RidA is a bacterial enamine deaminase that disposes of reactive intermediates of amino acid metabolism. The site studied here was a largely helical patch of its surface, bordered by a loop and a strand, and the binder was a miniprotein of 90 residues. All structures and binding outcomes described below came from computation, not from measurement.

Target sequence: MAETFKHIAIDPDPLAAYFIAPAKQVGDLLFLSGQAAIDESGAIVGGGDFDSQLAQTFANIERVLAVAGSDLSKVVKVTIYMKDMSHFPKIVEARKRYFTAPYPADTTVEVKGLALPELMIEIDVIAAV

Starting binder sequence: RTLQELADQKDFSALAIRLGLAIGAGDDDASFEIFFFLLDVYYELKAQGELGAADADKVRKTLDGVEALYRENPDPRAARALEAIEEVRR

This is the structural model for those sequences.
Amino acid sequence: MAETFKHIAIDPDPLAAYFIAPAKQVGDLLFLSGQAAIDESGAIVGGGDFDSQLAQTFANIERVLAVAGSDLSKVVKVTIYMKDMSHFPKIVEARKRYFTAPYPADTTVEVKGLALPELMIEIDVIAAV
Amino acid sequence: RTLQELADQKDFSALAIRLGLAIGAGDDDASFEIFFFLLDVYYELKAQGELGAADADKVRKTLDGVEALYRENPDPRAARALEAIEEVRR
């Protein structure tokens, strides 16, 4: 146990009812729970609009990073789960918008489903503090 | 797999990935080659009555994403590609 462990709390925390943390810090690294188009009340935002869900997902990531004293420039790994790879050019555009070179390491995959059927995309990140 | 092999398999998701990768790499020649190839396949299948609703939807989603990227591209082929996207939407 050479590493310090820190729970990152947010308020309001829509994930608390599901028994998962917004993020955990181990040493200098932050591990975020997967974020999706769920607002602070726990409601799904954007309906079937991929652009709206993508924007809300990044807004949620930014909020959790900020509470932990981090930001998007310190993201080292991104994992993107999508229901429909036809949106892949929008992922390329999003990488250009939200990140700068040198870009984070990335995994992008198509999945059969996410925890709620209305969700089109989910993203988790590992960031430095 | 070649672009023609992807088209023969109707793998529009793979075509979307190839297109996005070419745009992200800044490879304009590859980007426009793949884009206009995708449109040729779309129109050929549509004319033959072989373009299902799910495949048409995949193409529309790809074009929506590519449109945003091409609006930022100064290459004259991007303006031509944007006109072609509008034509698909009519």

On the target, the site ran from Asp84 in the loop through the helical residues between Met85 and Lys96, with Glu110 on the strand. The starting binder met it with two helices. From helix 2, Ala16 rested on the target's Ser86, Ile17 on Met85 and Phe88, and Leu21 on Phe88. From helix 4, Lys61 formed a salt bridge with the target's Asp84 and lay against Ser86 and His87, while Thr62 hydrogen-bonded to the Ser86 backbone. Further along, Val66 touched the target's Pro89, and Leu69 covered Pro89, Val92 and Glu93. Each candidate carried one or two swaps in the binder and was compared with the baseline, the best design up to that point.

The first candidate changed leucine 51 to arginine and was predicted to bind more tightly. Neither side chain at this helix 4 position kept in touch with the target, so any effect was presumably indirect. Elsewhere, the binder's Ser13 met Met85, and its Asp57 no longer sat near the like-charged Asp84 of the target, although Lys58 and Leu69 lost some packing. Arg51 was carried forward.

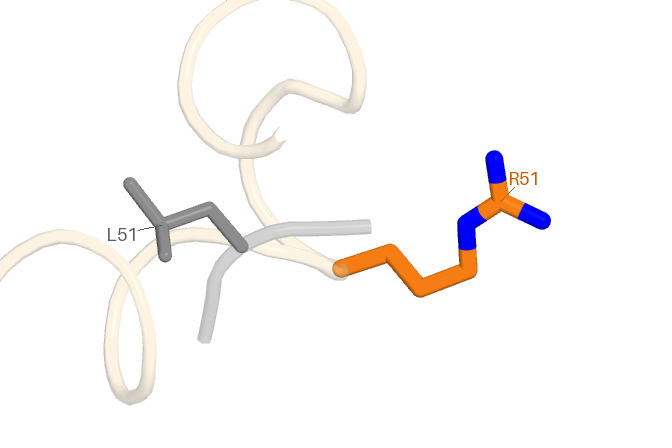
Leucine 51 to arginine, with the old binder laid onto the new pose; close-ups show old side chains in gray, new ones in orange and target residues in blue, though none lay near enough to draw here. In every panel, a dashed line is a polar contact in that particular model; the description keeps to bonds found in a majority of the models.

Swapping serine 13 to aspartate together with isoleucine 17 to phenylalanine was computed to be strongly unfavorable. Both original helix 2 residues had leaned on the target's Met85, and Ile17 also on Phe88, but the candidate could not be placed reliably. Aspartate may have been repelled by the target's Glu110, or the ring may have fitted poorly.

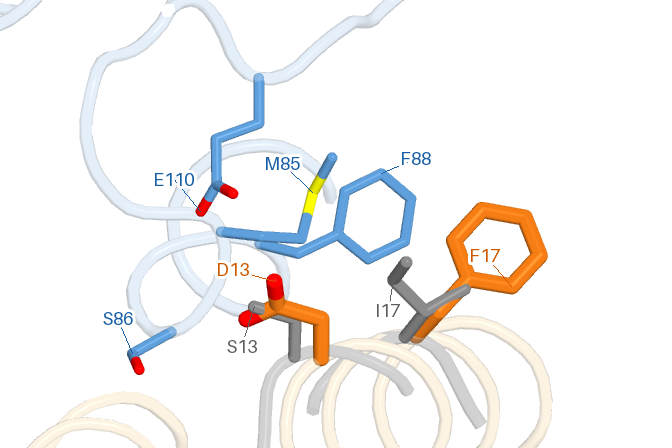
Serine 13 to aspartate and isoleucine 17 to phenylalanine, beside the target's Met85, Ser86, Phe88 and Glu110.

With alanine 16 changed to leucine and lysine 58 to phenylalanine, the design was far less likely to bind, by the model. Ala16 had sat against the target's Ser86, which Lys58 grazed from the other helix. No convincing arrangement remained, perhaps because bulky nonpolar groups crowded this small polar residue.

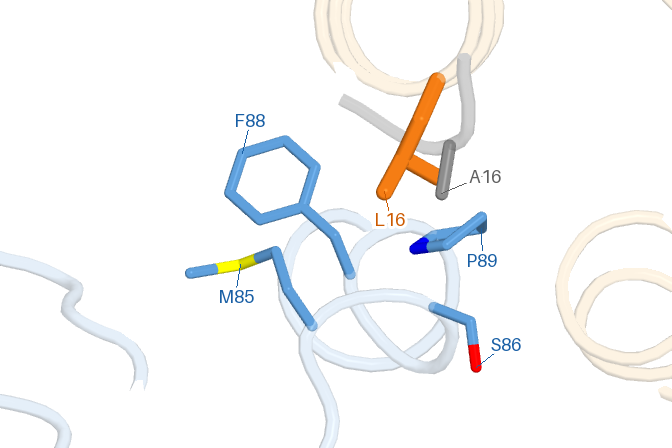
Alanine 16 to leucine, with the target's Met85, Ser86, Phe88 and Pro89.

The pairing of alanine 14 to glutamate with leucine 69 to phenylalanine was computed to be favorable. Position 14, on helix 2, had no lasting target contact in either form. Leu69 now lay against the target's Val92, Glu93 and Lys96, and its replacement kept Val92 and Glu93. A flat ring may have covered their nonpolar portions better, but the contacts did not establish which swap helped. Both entered the baseline.

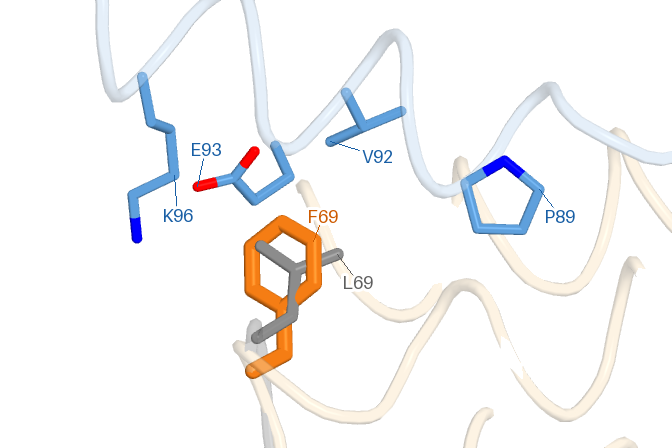
Leucine 69 to phenylalanine, near the target's Pro89, Val92, Glu93 and Lys96.

A candidate changing only alanine 16 to asparagine was predicted to bind much more weakly. Where the alanine methyl group had fitted against the target's Ser86, there was no longer a dependable pose. Since both polar asparagine and nonpolar leucine had accompanied large losses here, limited room seemed the likeliest cause.

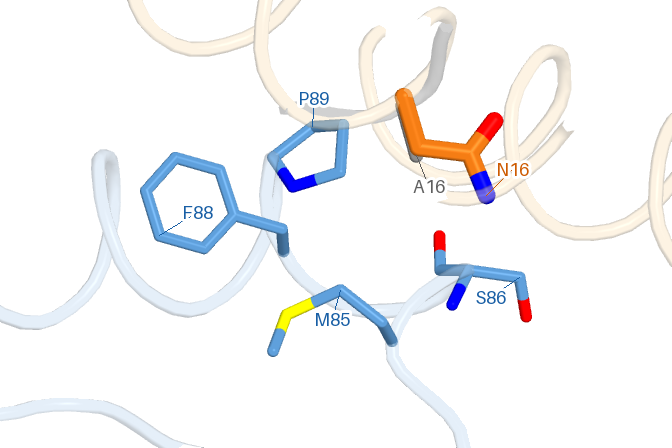
Alanine 16 to asparagine, among the target's Met85, Ser86, Phe88 and Pro89.

Changing serine 13 to asparagine and isoleucine 23 to alanine, both on helix 2, made the design far more likely to bind, by the model. Asn13 stayed against the target's Met85 and added a hydrogen bond to Glu110, while position 23 made no persistent contact before or after. The binder also gained a hydrogen bond from its Gly24 backbone to the target's Lys96, and a salt bridge from Lys58 to Asp84. Either the longer polar side chain or a change in the binder's internal packing could have been responsible. Both swaps were kept.

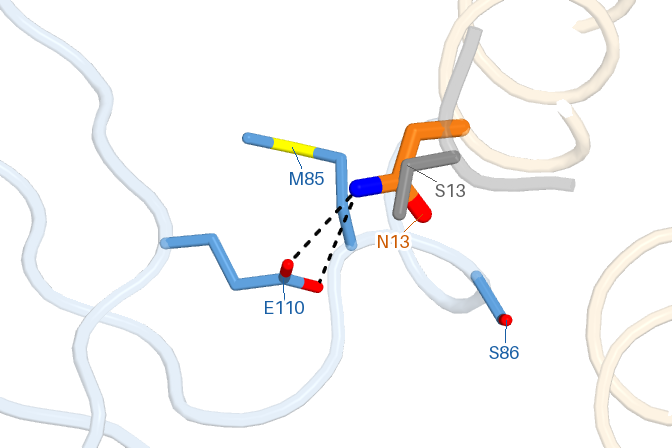
Serine 13 to asparagine, with the target's Met85, Ser86 and Glu110.

Weaker binding was predicted for glycine 20 to alanine. This helix 2 glycine had only brushed the target's Pro89 and Val92, whereas alanine pressed on both and on Phe88. However, the binder's Ala16 lost Ser86, and its Leu21 lost Phe88. The added methyl group probably acted as a wedge, gaining contact at its neighbors' expense.

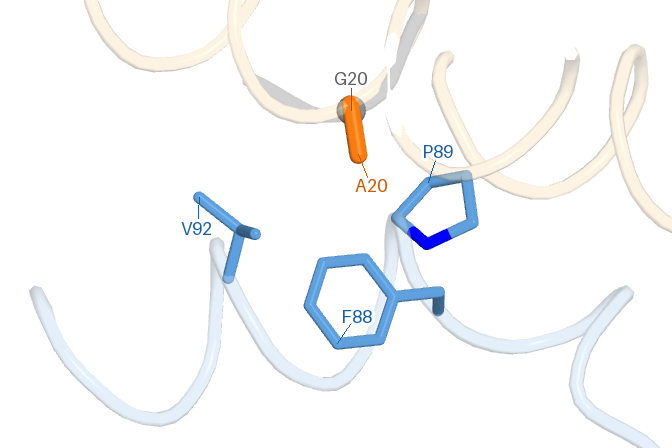
Glycine 20 to alanine, facing the target's Phe88, Pro89 and Val92.

The swap of leucine 21 to phenylalanine was computed to be roughly neutral. The ring preserved packing on the target's Phe88 and extended it to Val92. This position apparently had room for a larger hydrophobic group but gained little from it, and the baseline retained leucine.

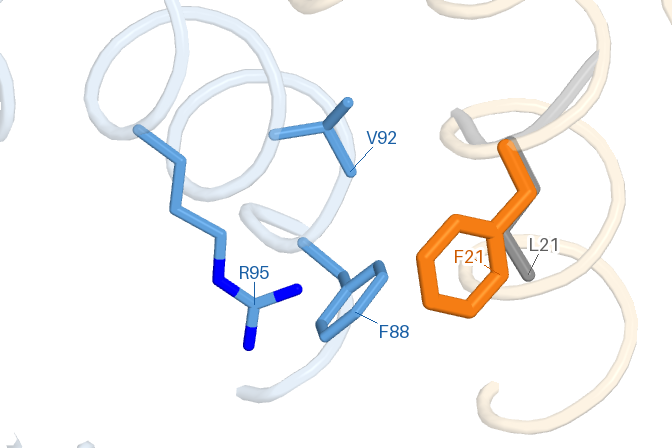
Leucine 21 to phenylalanine, alongside the target's Phe88, Val92 and Arg95.

Combining isoleucine 17 to phenylalanine with glycine 24 to alanine gave a candidate predicted to bind far more weakly. Phe17 still met the target's Met85 and Phe88, and Ala24 kept the backbone hydrogen bond to Lys96. Both Ala24 and Leu21 now reached the target's Val92, but Ala16 came away from Ser86. Added bulk may again have shifted helix 2, though neither swap could be blamed alone.

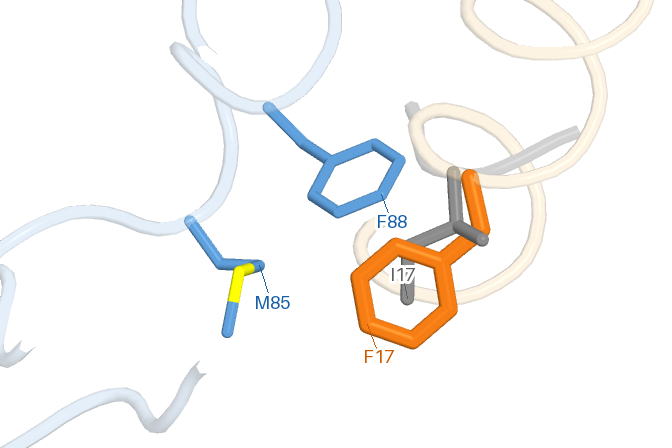
Isoleucine 17 to phenylalanine, with the target's Met85 and Phe88.

By the model, asparagine 13 to threonine with glycine 20 to alanine left the design less likely to bind. Thr13 touched the target's Met85 without bonding to Glu110, and Ala20 again pressed on Phe88, Pro89 and Val92. The binder's Ala16, Ile17 and Leu21 lost their packing on Ser86, Met85 and Phe88, respectively. The resemblance to Ala20 alone suggested the same wedging.

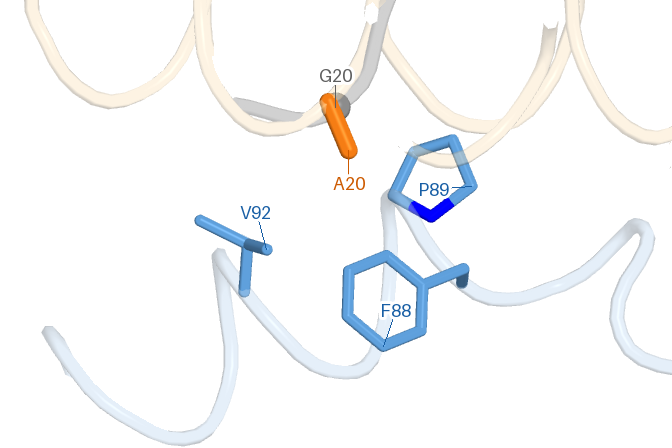
Glycine 20 to alanine, shown with the target's Phe88, Pro89 and Val92.

On helix 4, lysine 61 to arginine was computed to be unfavorable. Arginine preserved the salt bridge to the target's Asp84 and the contact with His87, and hydrogen-bonded to Ser86 where lysine had simply lain against it. Meanwhile, a backbone hydrogen bond between the binder's Lys58 and Ser86 disappeared. The broader guanidinium group may have disturbed the local geometry despite conserving the charge.

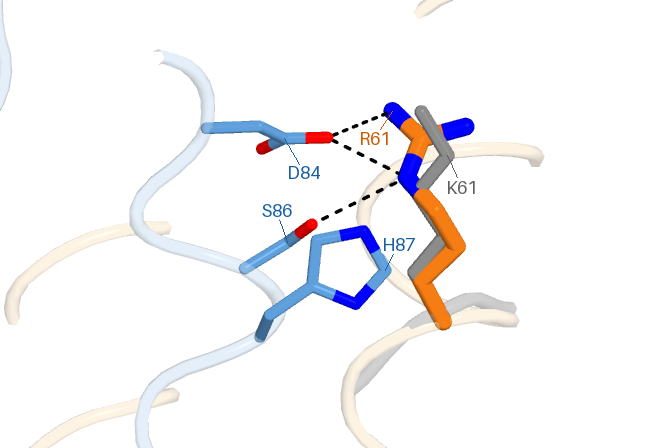
Lysine 61 to arginine, next to the target's Asp84, Ser86 and His87.

Much weaker binding was predicted when asparagine 13 went to leucine and glycine 65 to tyrosine. Asn13 had engaged the target's Met85 and Glu110, while Gly65, on helix 4, had skimmed Pro89 and Lys90. The candidate's placement was uncertain. Leucine could not hydrogen-bond through its side chain, and tyrosine plausibly needed more room than the glycine had left.

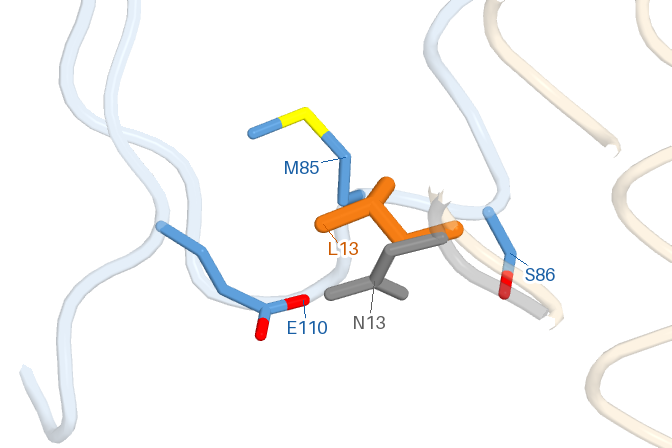
Asparagine 13 to leucine, with the candidate laid onto the earlier design's pose beside the target's Met85, Ser86 and Glu110.

The candidate bearing asparagine 13 to arginine and threonine 62 to tyrosine was much less likely to bind, by the model. The original residues had hydrogen-bonded to the target's Glu110 and Ser86 backbone, respectively. Their far larger replacements may not have fitted, but no trustworthy pose emerged to show this.

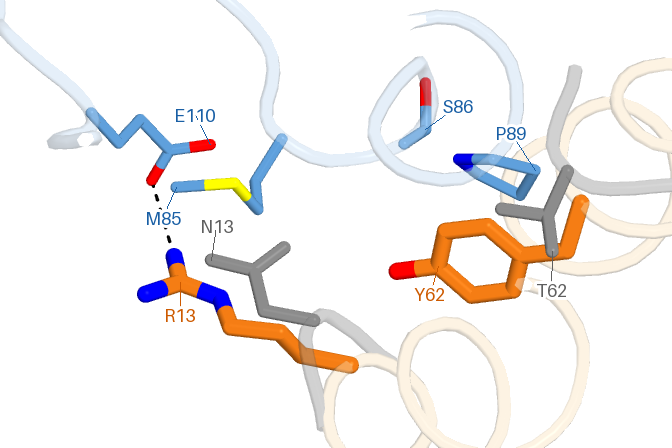
Asparagine 13 to arginine and threonine 62 to tyrosine, with the target's Met85, Ser86, Pro89 and Glu110.

Threonine 62 to histidine, joined with glycine 65 to valine, was computed to be highly unfavorable. The baseline's bond to the target's Ser86 backbone and its light touch on Pro89 and Lys90 gave way to a poorly defined complex. Both swaps enlarged side chains where helix 4 approached the target closely, making crowding a reasonable inference.

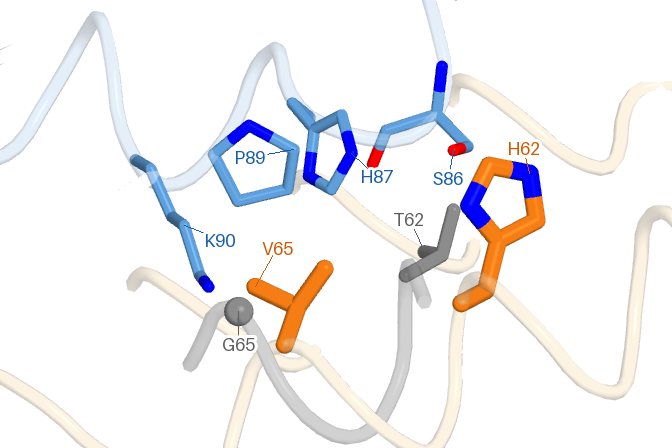
Glycine 65 to valine and threonine 62 to histidine, near the target's Ser86, His87, Pro89 and Lys90.

Returning asparagine 13 to serine left predicted binding about unchanged. Serine kept the contact with the target's Met85, although the Glu110 hydrogen bond and the salt bridge from the binder's Lys58 to Asp84 both vanished. Neither therefore seemed essential. Because this candidate still held Ala23, it also implied that isoleucine 23 to alanine had supplied most of the earlier gain, without contacting the target. The baseline kept Asn13.

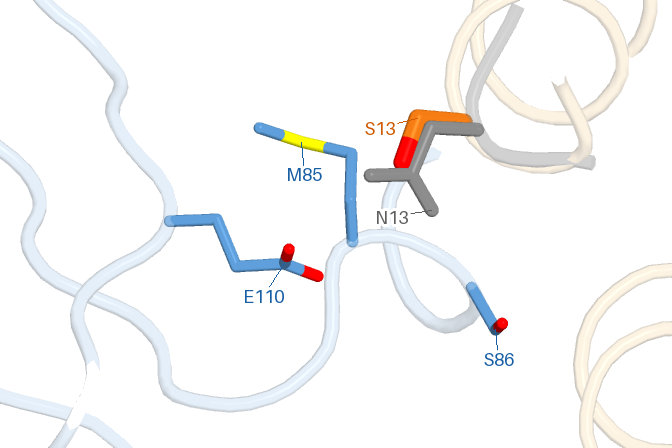
Asparagine 13 to serine, beside the target's Met85, Ser86 and Glu110.

A swap of threonine 62 to glutamate was predicted to weaken binding greatly. Glutamate lay against the target's Ser86 without the hydrogen bond to its backbone, and the binder's Ile17 lost Met85. Unlike a hydroxyl, a carboxylate cannot donate a hydrogen bond, and its charge and longer reach probably suited this close approach poorly.

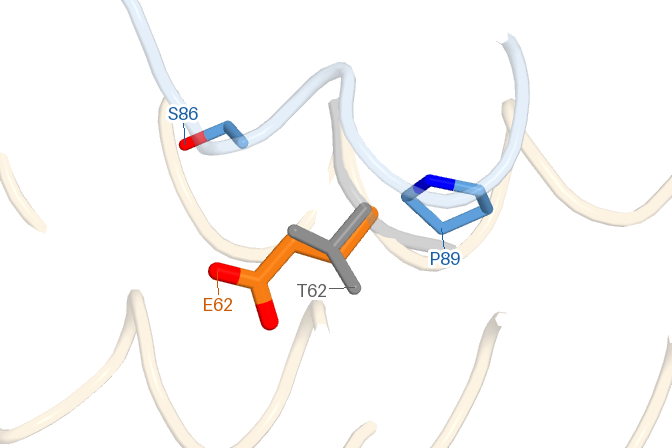
Threonine 62 to glutamate, with the target's Ser86 and Pro89.

Isoleucine 17 to tyrosine and threonine 62 to serine together made binding far less likely, by the model. Ser62 maintained the hydrogen bond to the target's Ser86 backbone, whereas Tyr17 held Phe88 but lost Met85. This pointed toward the ring at position 17, in keeping with the phenylalanine candidates, although losing threonine's methyl group may also have mattered.

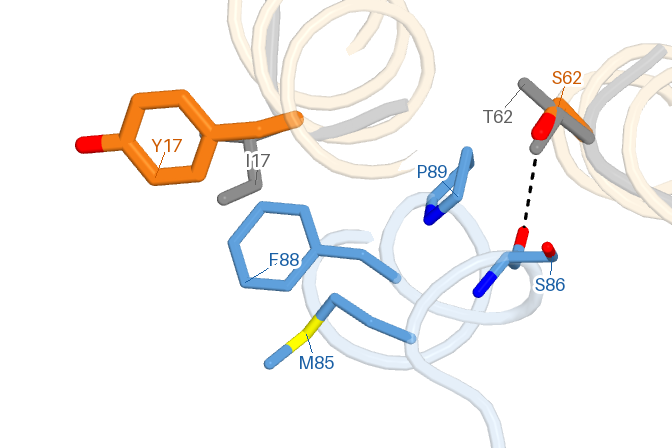
Isoleucine 17 to tyrosine and threonine 62 to serine, among the target's Met85, Ser86, Phe88 and Pro89.

Changing aspartate 64 to glutamate and valine 66 to phenylalanine was computed to be very unfavorable. On helix 4, Asp64 had formed a salt bridge with the target's Lys90, and Val66 had rested on Pro89. No credible docking remained. With the charge conserved, the ring was the more obvious suspect, but the swaps were not tested separately.

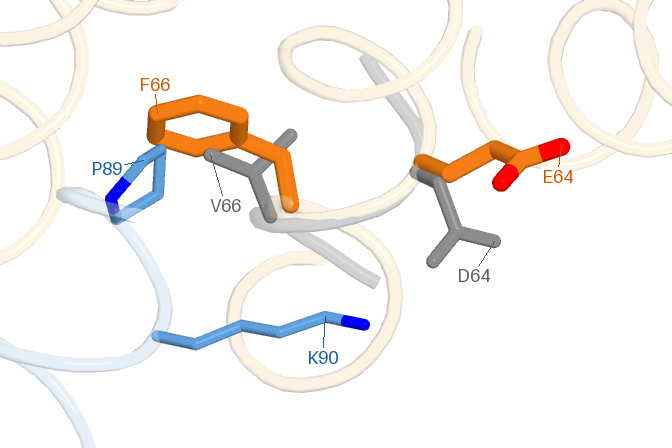
Valine 66 to phenylalanine and aspartate 64 to glutamate, facing the target's Pro89 and Lys90.

The best design overall was the sixth candidate, which was predicted to bind far more tightly than the start and had a confidently modeled interface. It combined serine 13 to asparagine, alanine 14 to glutamate, isoleucine 23 to alanine, leucine 51 to arginine and leucine 69 to phenylalanine.

Final binder sequence: RTLQELADQKDFNELAIRLGLAAGAGDDDASFEIFFFLLDVYYELKAQGERGAADADKVRKTLDGVEAFYRENPDPRAARALEAIEEVRR

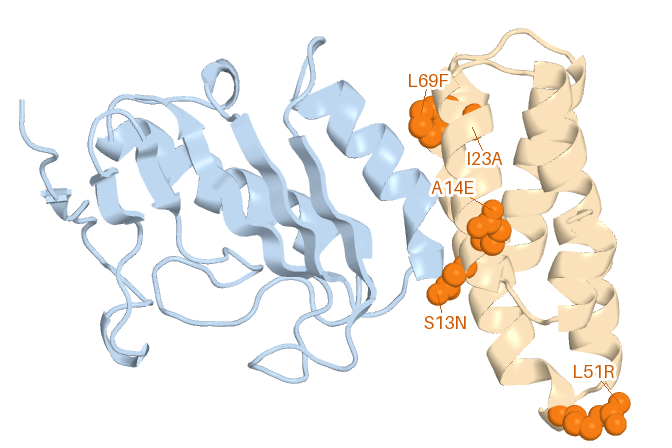
The whole final complex, with the target in pale blue, the binder in pale orange and the side chains that differed from the start as orange spheres.

Taken together, the predictions favored a close-fitting, two-helix face with a hydrophobic center. The binder's Ile17 and Leu21 covered the target's Met85 and Phe88, while its Val66 and Phe69 covered Pro89, Val92 and Glu93. Around them, the preferred polar groups were threonine at 62 for the target's Ser86 backbone and lysine rather than arginine at 61 for Asp84, with Asp64 pairing with Lys90 and the Gly24 backbone with Lys96. Binder position 13 accepted serine or asparagine, and position 21 leucine or phenylalanine. Away from the interface, Arg51 and Ala23 appeared beneficial.

What the predictions chiefly disfavored was added bulk where the helices lay near the target. Single swaps supported keeping the binder's Ala16, Gly20 and Thr62. Paired swaps argued, less conclusively, for glycine at 24 and 65 and against aromatic rings at 17 and 66. Extra contact at one position was not predicted to help when it displaced the packing of its neighbors.